Recognition of an MTTase N-terminal domain-containing protein by a helical minibinder

The target is an MTTase N-terminal domain-containing protein from Bacillota, and the chain shown may be a single domain of it. Its binding site combines helical surfaces with a short strand and neighbouring loops.

Target sequence: MNNGYKVGLYTLGCKVSLYETEAIAERFAEVGYTVVPFDTPADVYVINTCTVTAESDAKSRKYIRRAIRNNPNAVVIVIGCYSQRSPEEVALIKGVSAVLGTQDKLSSVEIATRLLETRAEDCLVSAPPLDGA

Starting binder, 69 residues: NESDMTLEELIEALREIIKEAEEKKGEYEEYKREIRNFKIIIEILSSKESGKAAMAAFLARFKAILKEN

Structure prediction before any mutation:
């Protein structure tokens, strides 16, 4: 079943991280998301950061900011090694919606869905039909 | 130091700082949505006994919110 939302995923790092990202993508697809290329507009971006150097931390921030630029309204979720090692640094990047450690990476689907649903409710509540002329 | 806290201590600190953030910043539109989103995520993660990294991230962000003028 299609829920109308699109998700783009990106992996920095090793083969193990690629398997993790594929599993997460499958979970998004199971609940109705369309998995799209990372460099296309999406409602959700998941960045799996699986490198351990300062240079790879800078590359991780580059891809996080690229996701935000692709859609400033998207839910952006960061997982993996950078998130586990330096969660506070990632949390301070403007536009990041969630920072998940190793134990929490599979919660990304529920978090993304809840935040998108909350956003949709906000639009309905504050929509122009309140023109009580 | 947040890195030395147990998961339980982090969650308690989060509950206290969220209450403070709502009281001090919750009337400003730029913070209302952000605080609500974080409360939703923390609710989800707290029900799963989530790891310390996610909770440390939220604590750091709430502390930053309280320091912004």
């Amino acid at each position: 079943m299609n829920n109308g939302y699109k998700v783009g995923l990106y992996t920095l790092g090793c083969k193990v991280s690629l398997y993790e990202t594929e599993a997460i993508a499958e979970r998004f697809a199971e609940v109705g998301y369309t998995v799209v290329p990372f460099d296309t507009p999406a409602d959700v971006y998941v960045i799996n950061t699986c490198t351990v150097t300062a240079e790879s931390d800078a590359k991780s921030r580059k891809y996080i900011r690229r996701a935000i630029r692709n859609n400033p309204n998207a839910v952006v979720i960061v997982i993996g090694c950078y998130s586990q090692r330096s969660p506070e640094e990632v949390a301070l990047i403007k536009g990041v919606s969630a920072v998940l450690g190793t134990q929490d990476k599979l919660s990304s689907v529920e978090i993304a869905t809840r935040l998108l649903e909350t956003r949709a409710e906000d639009c309905l509540v504050s929509a122009p039909p309140l023109d009580g002329a | 130091n947040e890195s030395d806290m147990t998961l339980e201590e982090l969650i308690e600190a989060l509950r206290e700082i969220i209450k403070e953030a709502e009281e001090k910043k919750g009337e400003y539109e730029e913070y209302k949505r952000e605080i609500r989103n974080f409360k939703i995520i923390i609710e989800i993660l707290s029900s799963k006994e989530s790891g310390k990294a996610a909770m440390a991230a939220f604590l750091a962000r709430f502390k930053a919110i309280l320091k912004e003028n």

The binder's second helix lays Asn37, Ile40, Ile41 and Ile44 over a hydrophobic patch around target Ile111 and Leu115, flanked by salt bridges from Arg36 to target Asp122 and from Lys48 to target Glu110. Its third helix brings Ala53 and Ala57 against target Pro87.

All structures and binding effects described here are computed predictions, not experimental findings. Each trial makes swaps in the parent sequence, the best binder so far, and is judged against it.

Trial 1. Glu43Lys with Lys48His is predicted to be very harmful. In the parent sequence, Glu43 grazes target Arg114 and Lys48 pairs with target Glu110, but the variant cannot be placed reliably. Lysine may repel the arginine, while the shorter, mostly neutral histidine is probably a poor partner for glutamate.

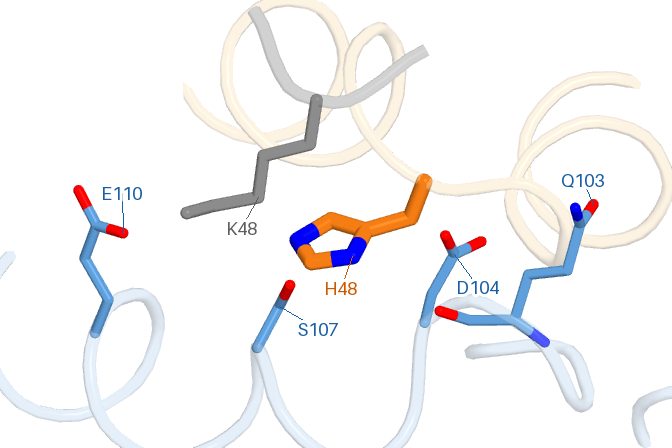
Lys48His overlaid on the parent pose near target Asp104, Ser107 and Glu110, with the old side chain gray, the new one orange and target residues blue. These views use one predicted model apiece and draw its polar contacts as dashes; the description keeps to bonds found in a majority of the models.

Trial 2. Glu29Pro and Phe38Met are predicted to destabilize the complex. Binder position 29 makes no lasting target contact either way, but proline may disturb the second helix. Methionine gives up a faint touch on target Ser97. Binder Phe58 gains contact with target Ala98, while Lys48 loses its bridge to target Glu110.

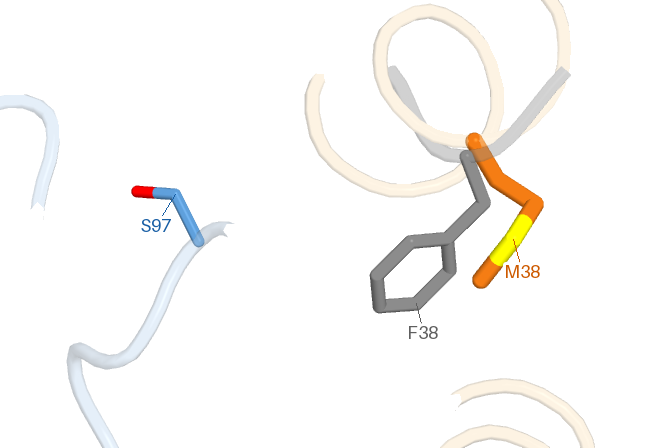
Phe38Met beside target Ser97.

Trial 3. Ile40Val plus Ile44Lys is predicted to destabilize the complex severely. Between them, the original isoleucines cover target Glu110, Ile111, Arg114, Leu115 and Thr118, and no dependable pose emerges without them. Shortening one and charging the other plausibly spoils this largely nonpolar packing.

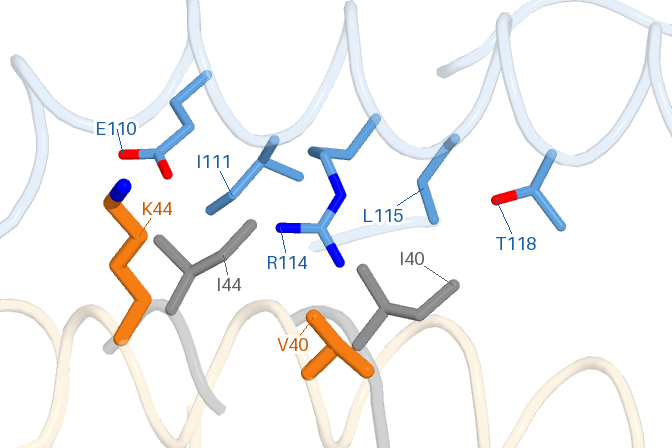
Ile40Val and Ile44Lys overlaid on the parent pose against target Ile111, Arg114 and Leu115.

Trial 4. For Ala13Glu with Glu29Pro, the predicted effect is harmful. Neither position engages the target before or after. Binder Ser50 gains contact with target Gln103, but the bridge from Lys48 to target Glu110 again disappears. The shared proline, which cannot donate a helical hydrogen bond, is a reasonable suspect, although it is never tested alone.

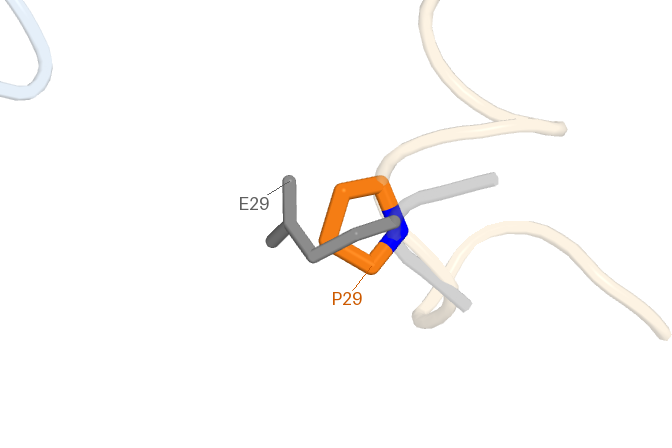
Glu29Pro, with the parent overlaid on the new pose and no target residue close enough to draw.

Trial 5. Arg33Trp and Ala53Phe together are predicted to be harmful. Tryptophan removes a positive charge near target Arg119 and rests on target Asp122. Phenylalanine keeps alanine's contacts with target Gln84 and Pro87 and reaches target Leu100 and Gly101. However, binder Lys48, Gly51 and Ala57 lose their respective links to target Glu110, Asp104 and Val99, suggesting that added bulk displaces the third helix.

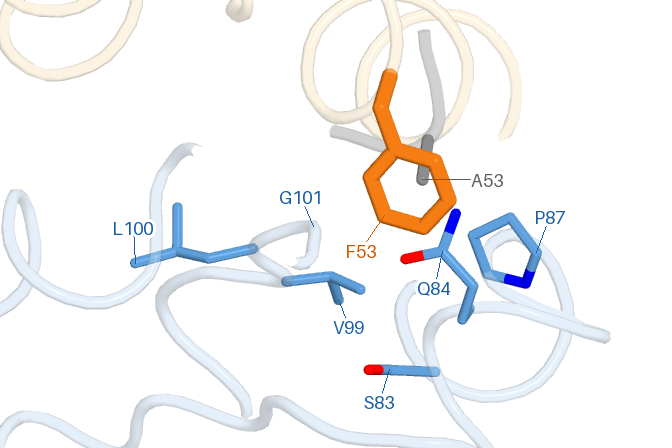
Ala53Phe among target Gln84, Pro87, Leu100 and Gly101.

Trial 6. Glu43Asp with Lys48Arg is predicted to be strongly destabilizing. Aspartate turns a marginal contact with target Arg114 into a salt bridge. Arginine leaves target Glu110 to bond with target Asp104 and Ser107, while binder Leu45 and Gly51 lose their hold on that aspartate. Swaps that preserve charge can still rearrange a polar network, apparently at a cost here.

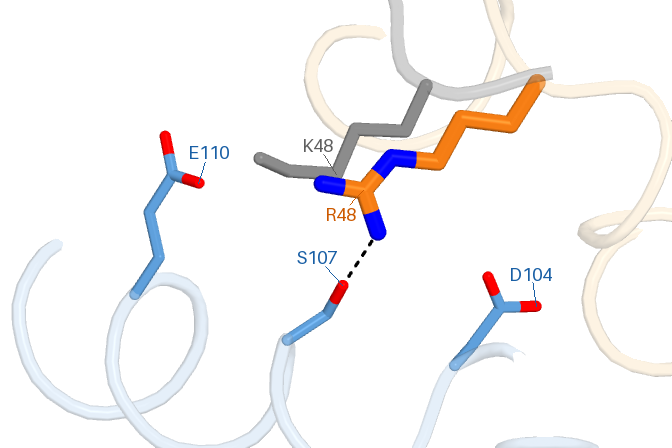
Lys48Arg near target Asp104, Ser107 and Glu110.

Trial 7. Combining Ala56Arg and Ala57Val is predicted to do considerable harm. In the parent sequence, Ala56 only skims target Pro87 and Glu88, whereas Ala57 nestles against target Pro87 and Val99. The variant's placement is uncertain. Branched valine may crowd a close fit, but this trial cannot separate the swaps.

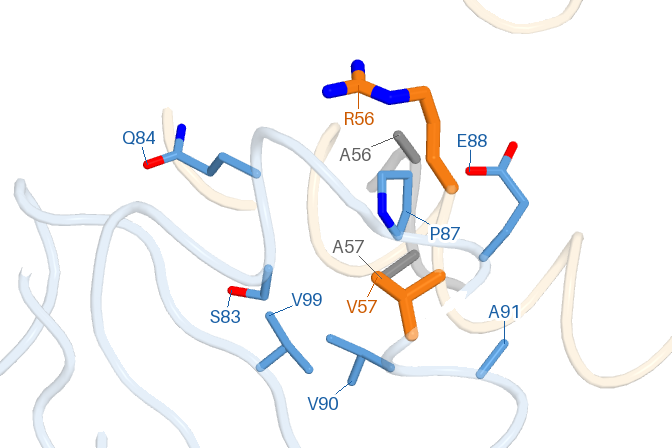
Ala56Arg and Ala57Val near target Pro87, Glu88 and Val99.

Trial 8. Ala54Thr and Ala56Arg are predicted to stabilize the complex. Both alanines hardly reach the target. Threonine now forms a hydrogen bond to the backbone of target Val99, while arginine lies along target Pro87 and Glu88 and pairs with the latter's carboxylate. Either or both may supply the gain, and arginine's acceptability here points toward valine as the problem in trial 7. Both swaps enter the parent sequence.

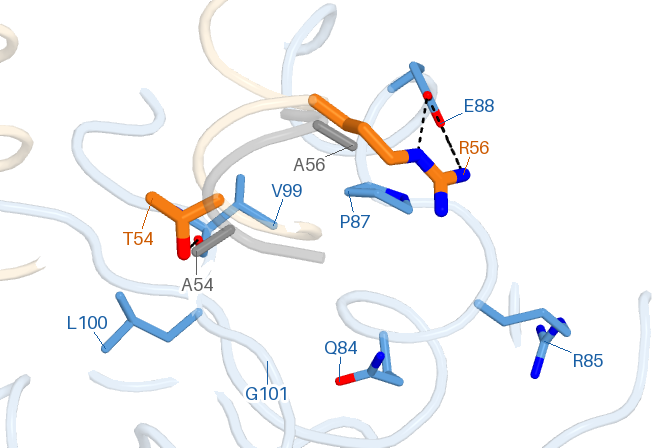
Ala54Thr and Ala56Arg with target Pro87, Glu88 and Val99.

Trial 9. Ala60Ser plus Glu68Lys is predicted to be harmful. Serine rests on target Glu88 as alanine does. Binder Glu68, however, forms a salt bridge with target Lys94 in the parent sequence, and its replacement finds no steady partner. The charge reversal seems the likelier cause.

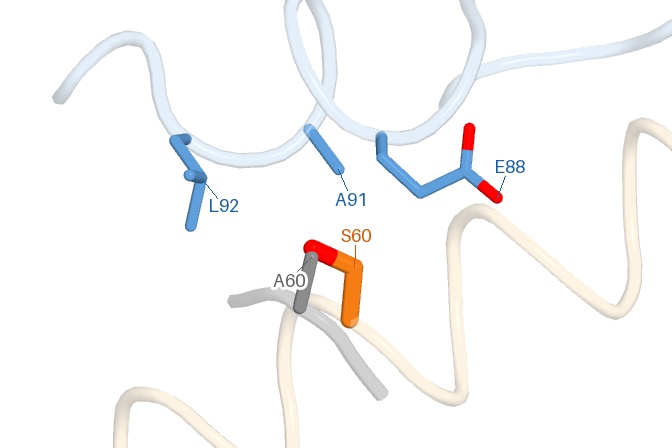
Ala60Ser beside target Glu88, Ala91 and Leu92.

Trial 10. With Arg33Ser and Ala53Phe, a large destabilization is predicted. The parent sequence holds Arg33 near the like-charged target Arg119 and Ala53 against target Pro87, while the variant has no trustworthy pose. As in trial 5, any relief of repulsion may be outweighed by crowding at position 53.

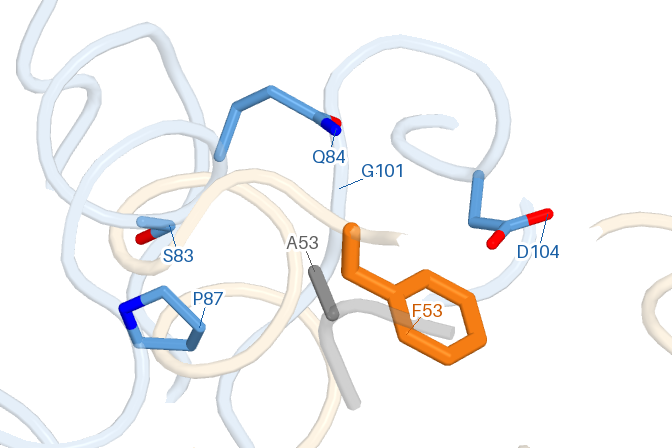
Ala53Phe overlaid on the parent pose near target Gln84, Pro87 and Gly101.

Trial 11. Leu7Phe with Ala53Val is predicted to be very harmful. Valine loses alanine's contact with target Pro87, and the binder shifts on the target. A branched side chain may fit poorly here. Position 7, in the binder's first helix, has no steady target contact in either design but could affect the fold.

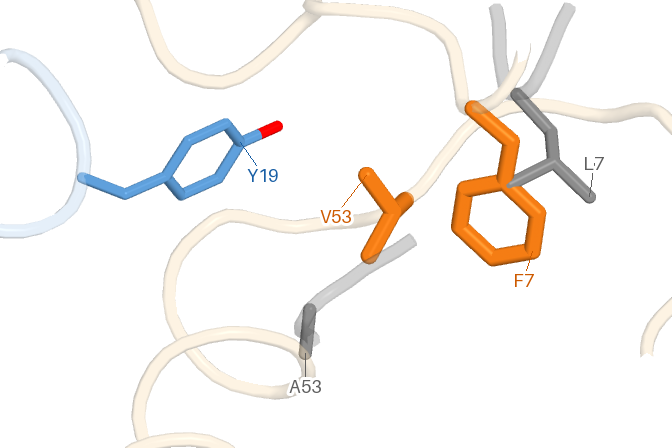
Leu7Phe and Ala53Val, with the parent overlaid on the new pose and target Tyr19 drawn.

Trial 12. Asn37Tyr and Ala53His are predicted to destabilize the complex. Tyrosine retains contact with target Leu115 and adds target Thr118. Histidine keeps target Pro87 and hydrogen-bonds to the backbone of target Ser83 and Gln84. Binder Arg56 meanwhile loses its packing against target Pro87 and Glu88, so the new contacts may come at the expense of better ones.

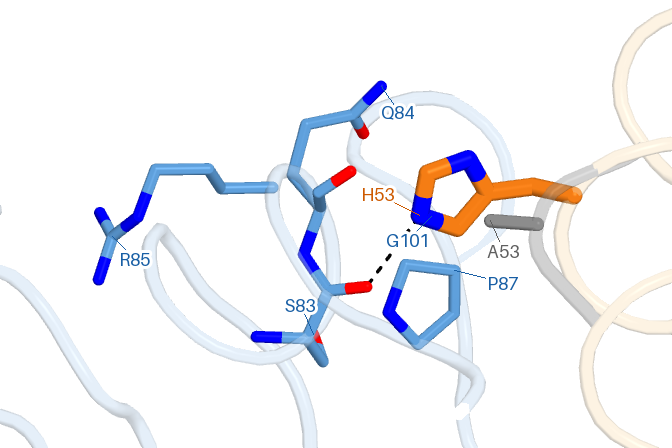
Ala53His among target Ser83, Gln84 and Pro87.

Trial 13. Pairing Ile44Lys with Arg61Ile is predicted to be severely harmful. In the parent sequence, Ile44 lies against target Glu110, Ile111 and Arg114, and Arg61 brushes target Ala91 and Lys94. As in trial 3, the variant cannot be confidently placed, consistent with a penalty for burying lysine at position 44, though Arg61Ile may contribute.

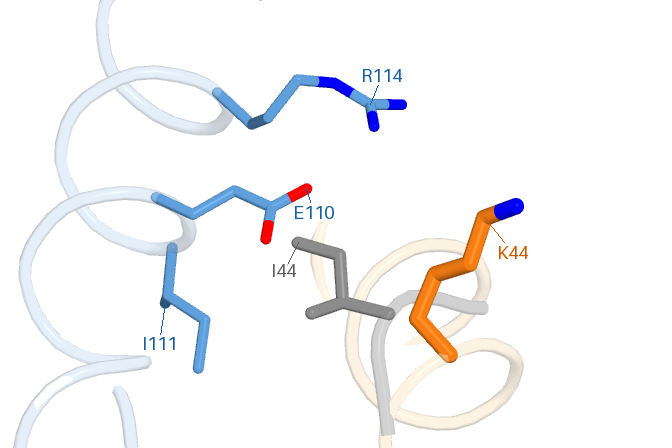
Ile44Lys overlaid on the parent pose against target Glu110, Ile111 and Arg114.

Trial 14. Leu45Arg and Thr54Gln are predicted to destabilize the complex greatly. The original Leu45, in a binder loop, leans on target Asp104, and Thr54 bonds to the backbone of target Val99. Glutamine may be too long to reproduce that bond, and arginine may disturb the loop's packing, but there is no reliable pose to check either idea against.

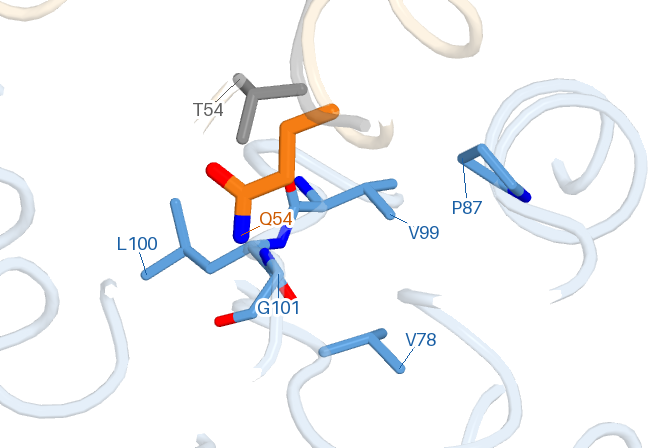
Thr54Gln overlaid on the parent pose near target Val99, Leu100 and Gly101.

Trial 15. For Arg33Phe with Ala57Glu, the predicted harm is large. No convincing bound arrangement results. Phenylalanine removes the like charge near target Arg119, but glutamate would push a carboxylate into alanine's nonpolar seat on target Pro87 and Val99. Together with trial 7, this suggests that binder position 57 needs to stay small.

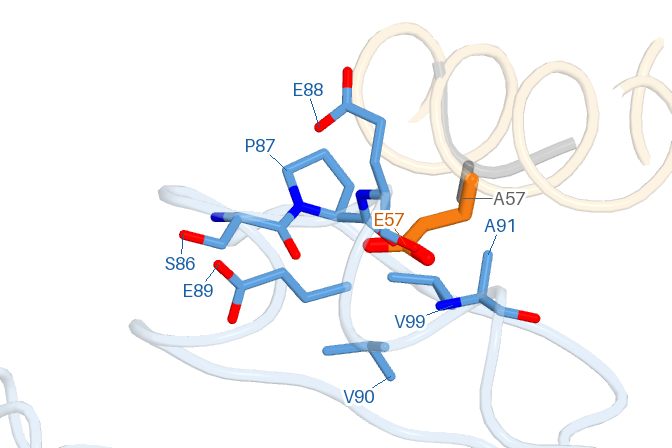
Ala57Glu overlaid on the parent pose near target Pro87, Glu88 and Val99.

Trial 16. Arg61Phe plus Glu68Asp is predicted to be highly destabilizing. Like the arginine it replaces, phenylalanine makes only glancing contacts, now with target Ala91 and Leu92. Aspartate loses the bridge to target Lys94, perhaps through its shorter reach, while binder Ile41 gains contact with target Ala98. These modest changes do not fully explain so large an effect.

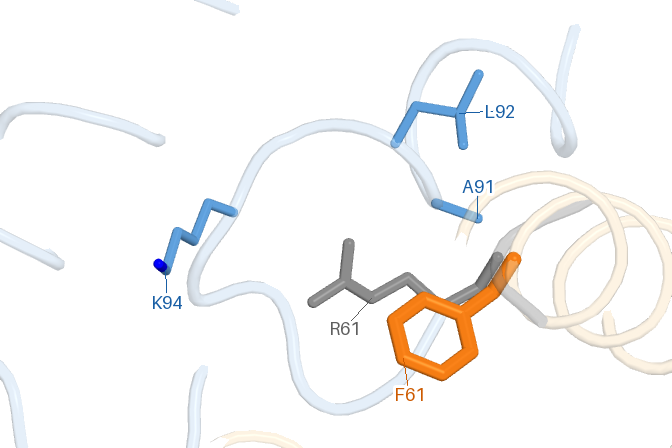
Arg61Phe beside target Ala91, Leu92 and Lys94.

Trial 17. Glu8Asp with Lys32Arg is predicted to be helpful. Neither position has a steady target contact before or after. Elsewhere, binder Arg56 gains a hydrogen bond to the backbone of target Arg85, and binder Arg61 gains bonds to the backbone of target Ala91 and Val96. Arginine is a good donor to carbonyl oxygens, so these bonds may account for the gain, although how the swaps promote them is unclear. Both swaps are carried forward.

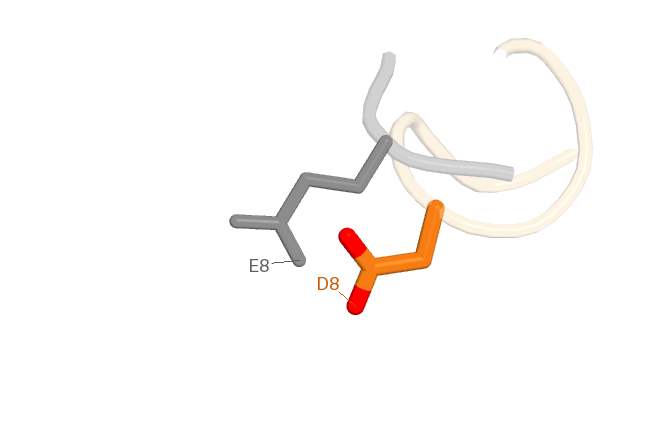
Glu8Asp, with the parent overlaid on the new pose and no target residue close enough to draw.

The best design overall comes from trial 17 and carries Glu8Asp, Lys32Arg, Ala54Thr and Ala56Arg. It is predicted to be far better than the starting binder, and its interface is modelled with confidence.

Final sequence: NESDMTLDELIEALREIIKEAEEKKGEYEEYRREIRNFKIIIEILSSKESGKATMRAFLARFKAILKEN

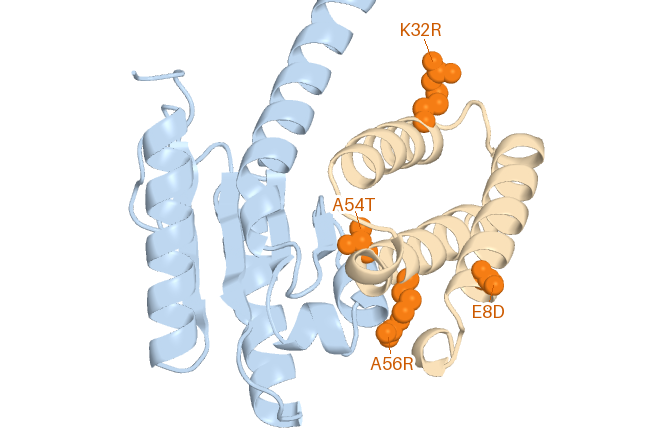
The final complex, with the target pale blue, the binder pale orange and side chains that differ from the start as orange spheres.

Against this target, the predictions favor nonpolar side chains at binder positions 40, 41 and 44, covering the patch around target Ile111 and Leu115 with support from Asn37. Complementary charges belong at the rim, where binder Arg36 meets target Asp122 and binder Glu43 meets target Arg114. Binder Leu45 and Ser50 hold target Asp104.

On the binder's third helix, they favor alanine at 53 and 57 against target Pro87, threonine at 54 to reach the backbone of target Val99, and arginines at 56 and 61 to bond with the target backbone, the former also pairing with target Glu88. Because the swaps come in pairs, individual liabilities remain inferences. The predictions nonetheless argue against larger side chains at 53 or 57, positive charge at 44 or 45, proline within the second helix, and replacing binder Lys48 or Glu68, even with a residue of the same charge.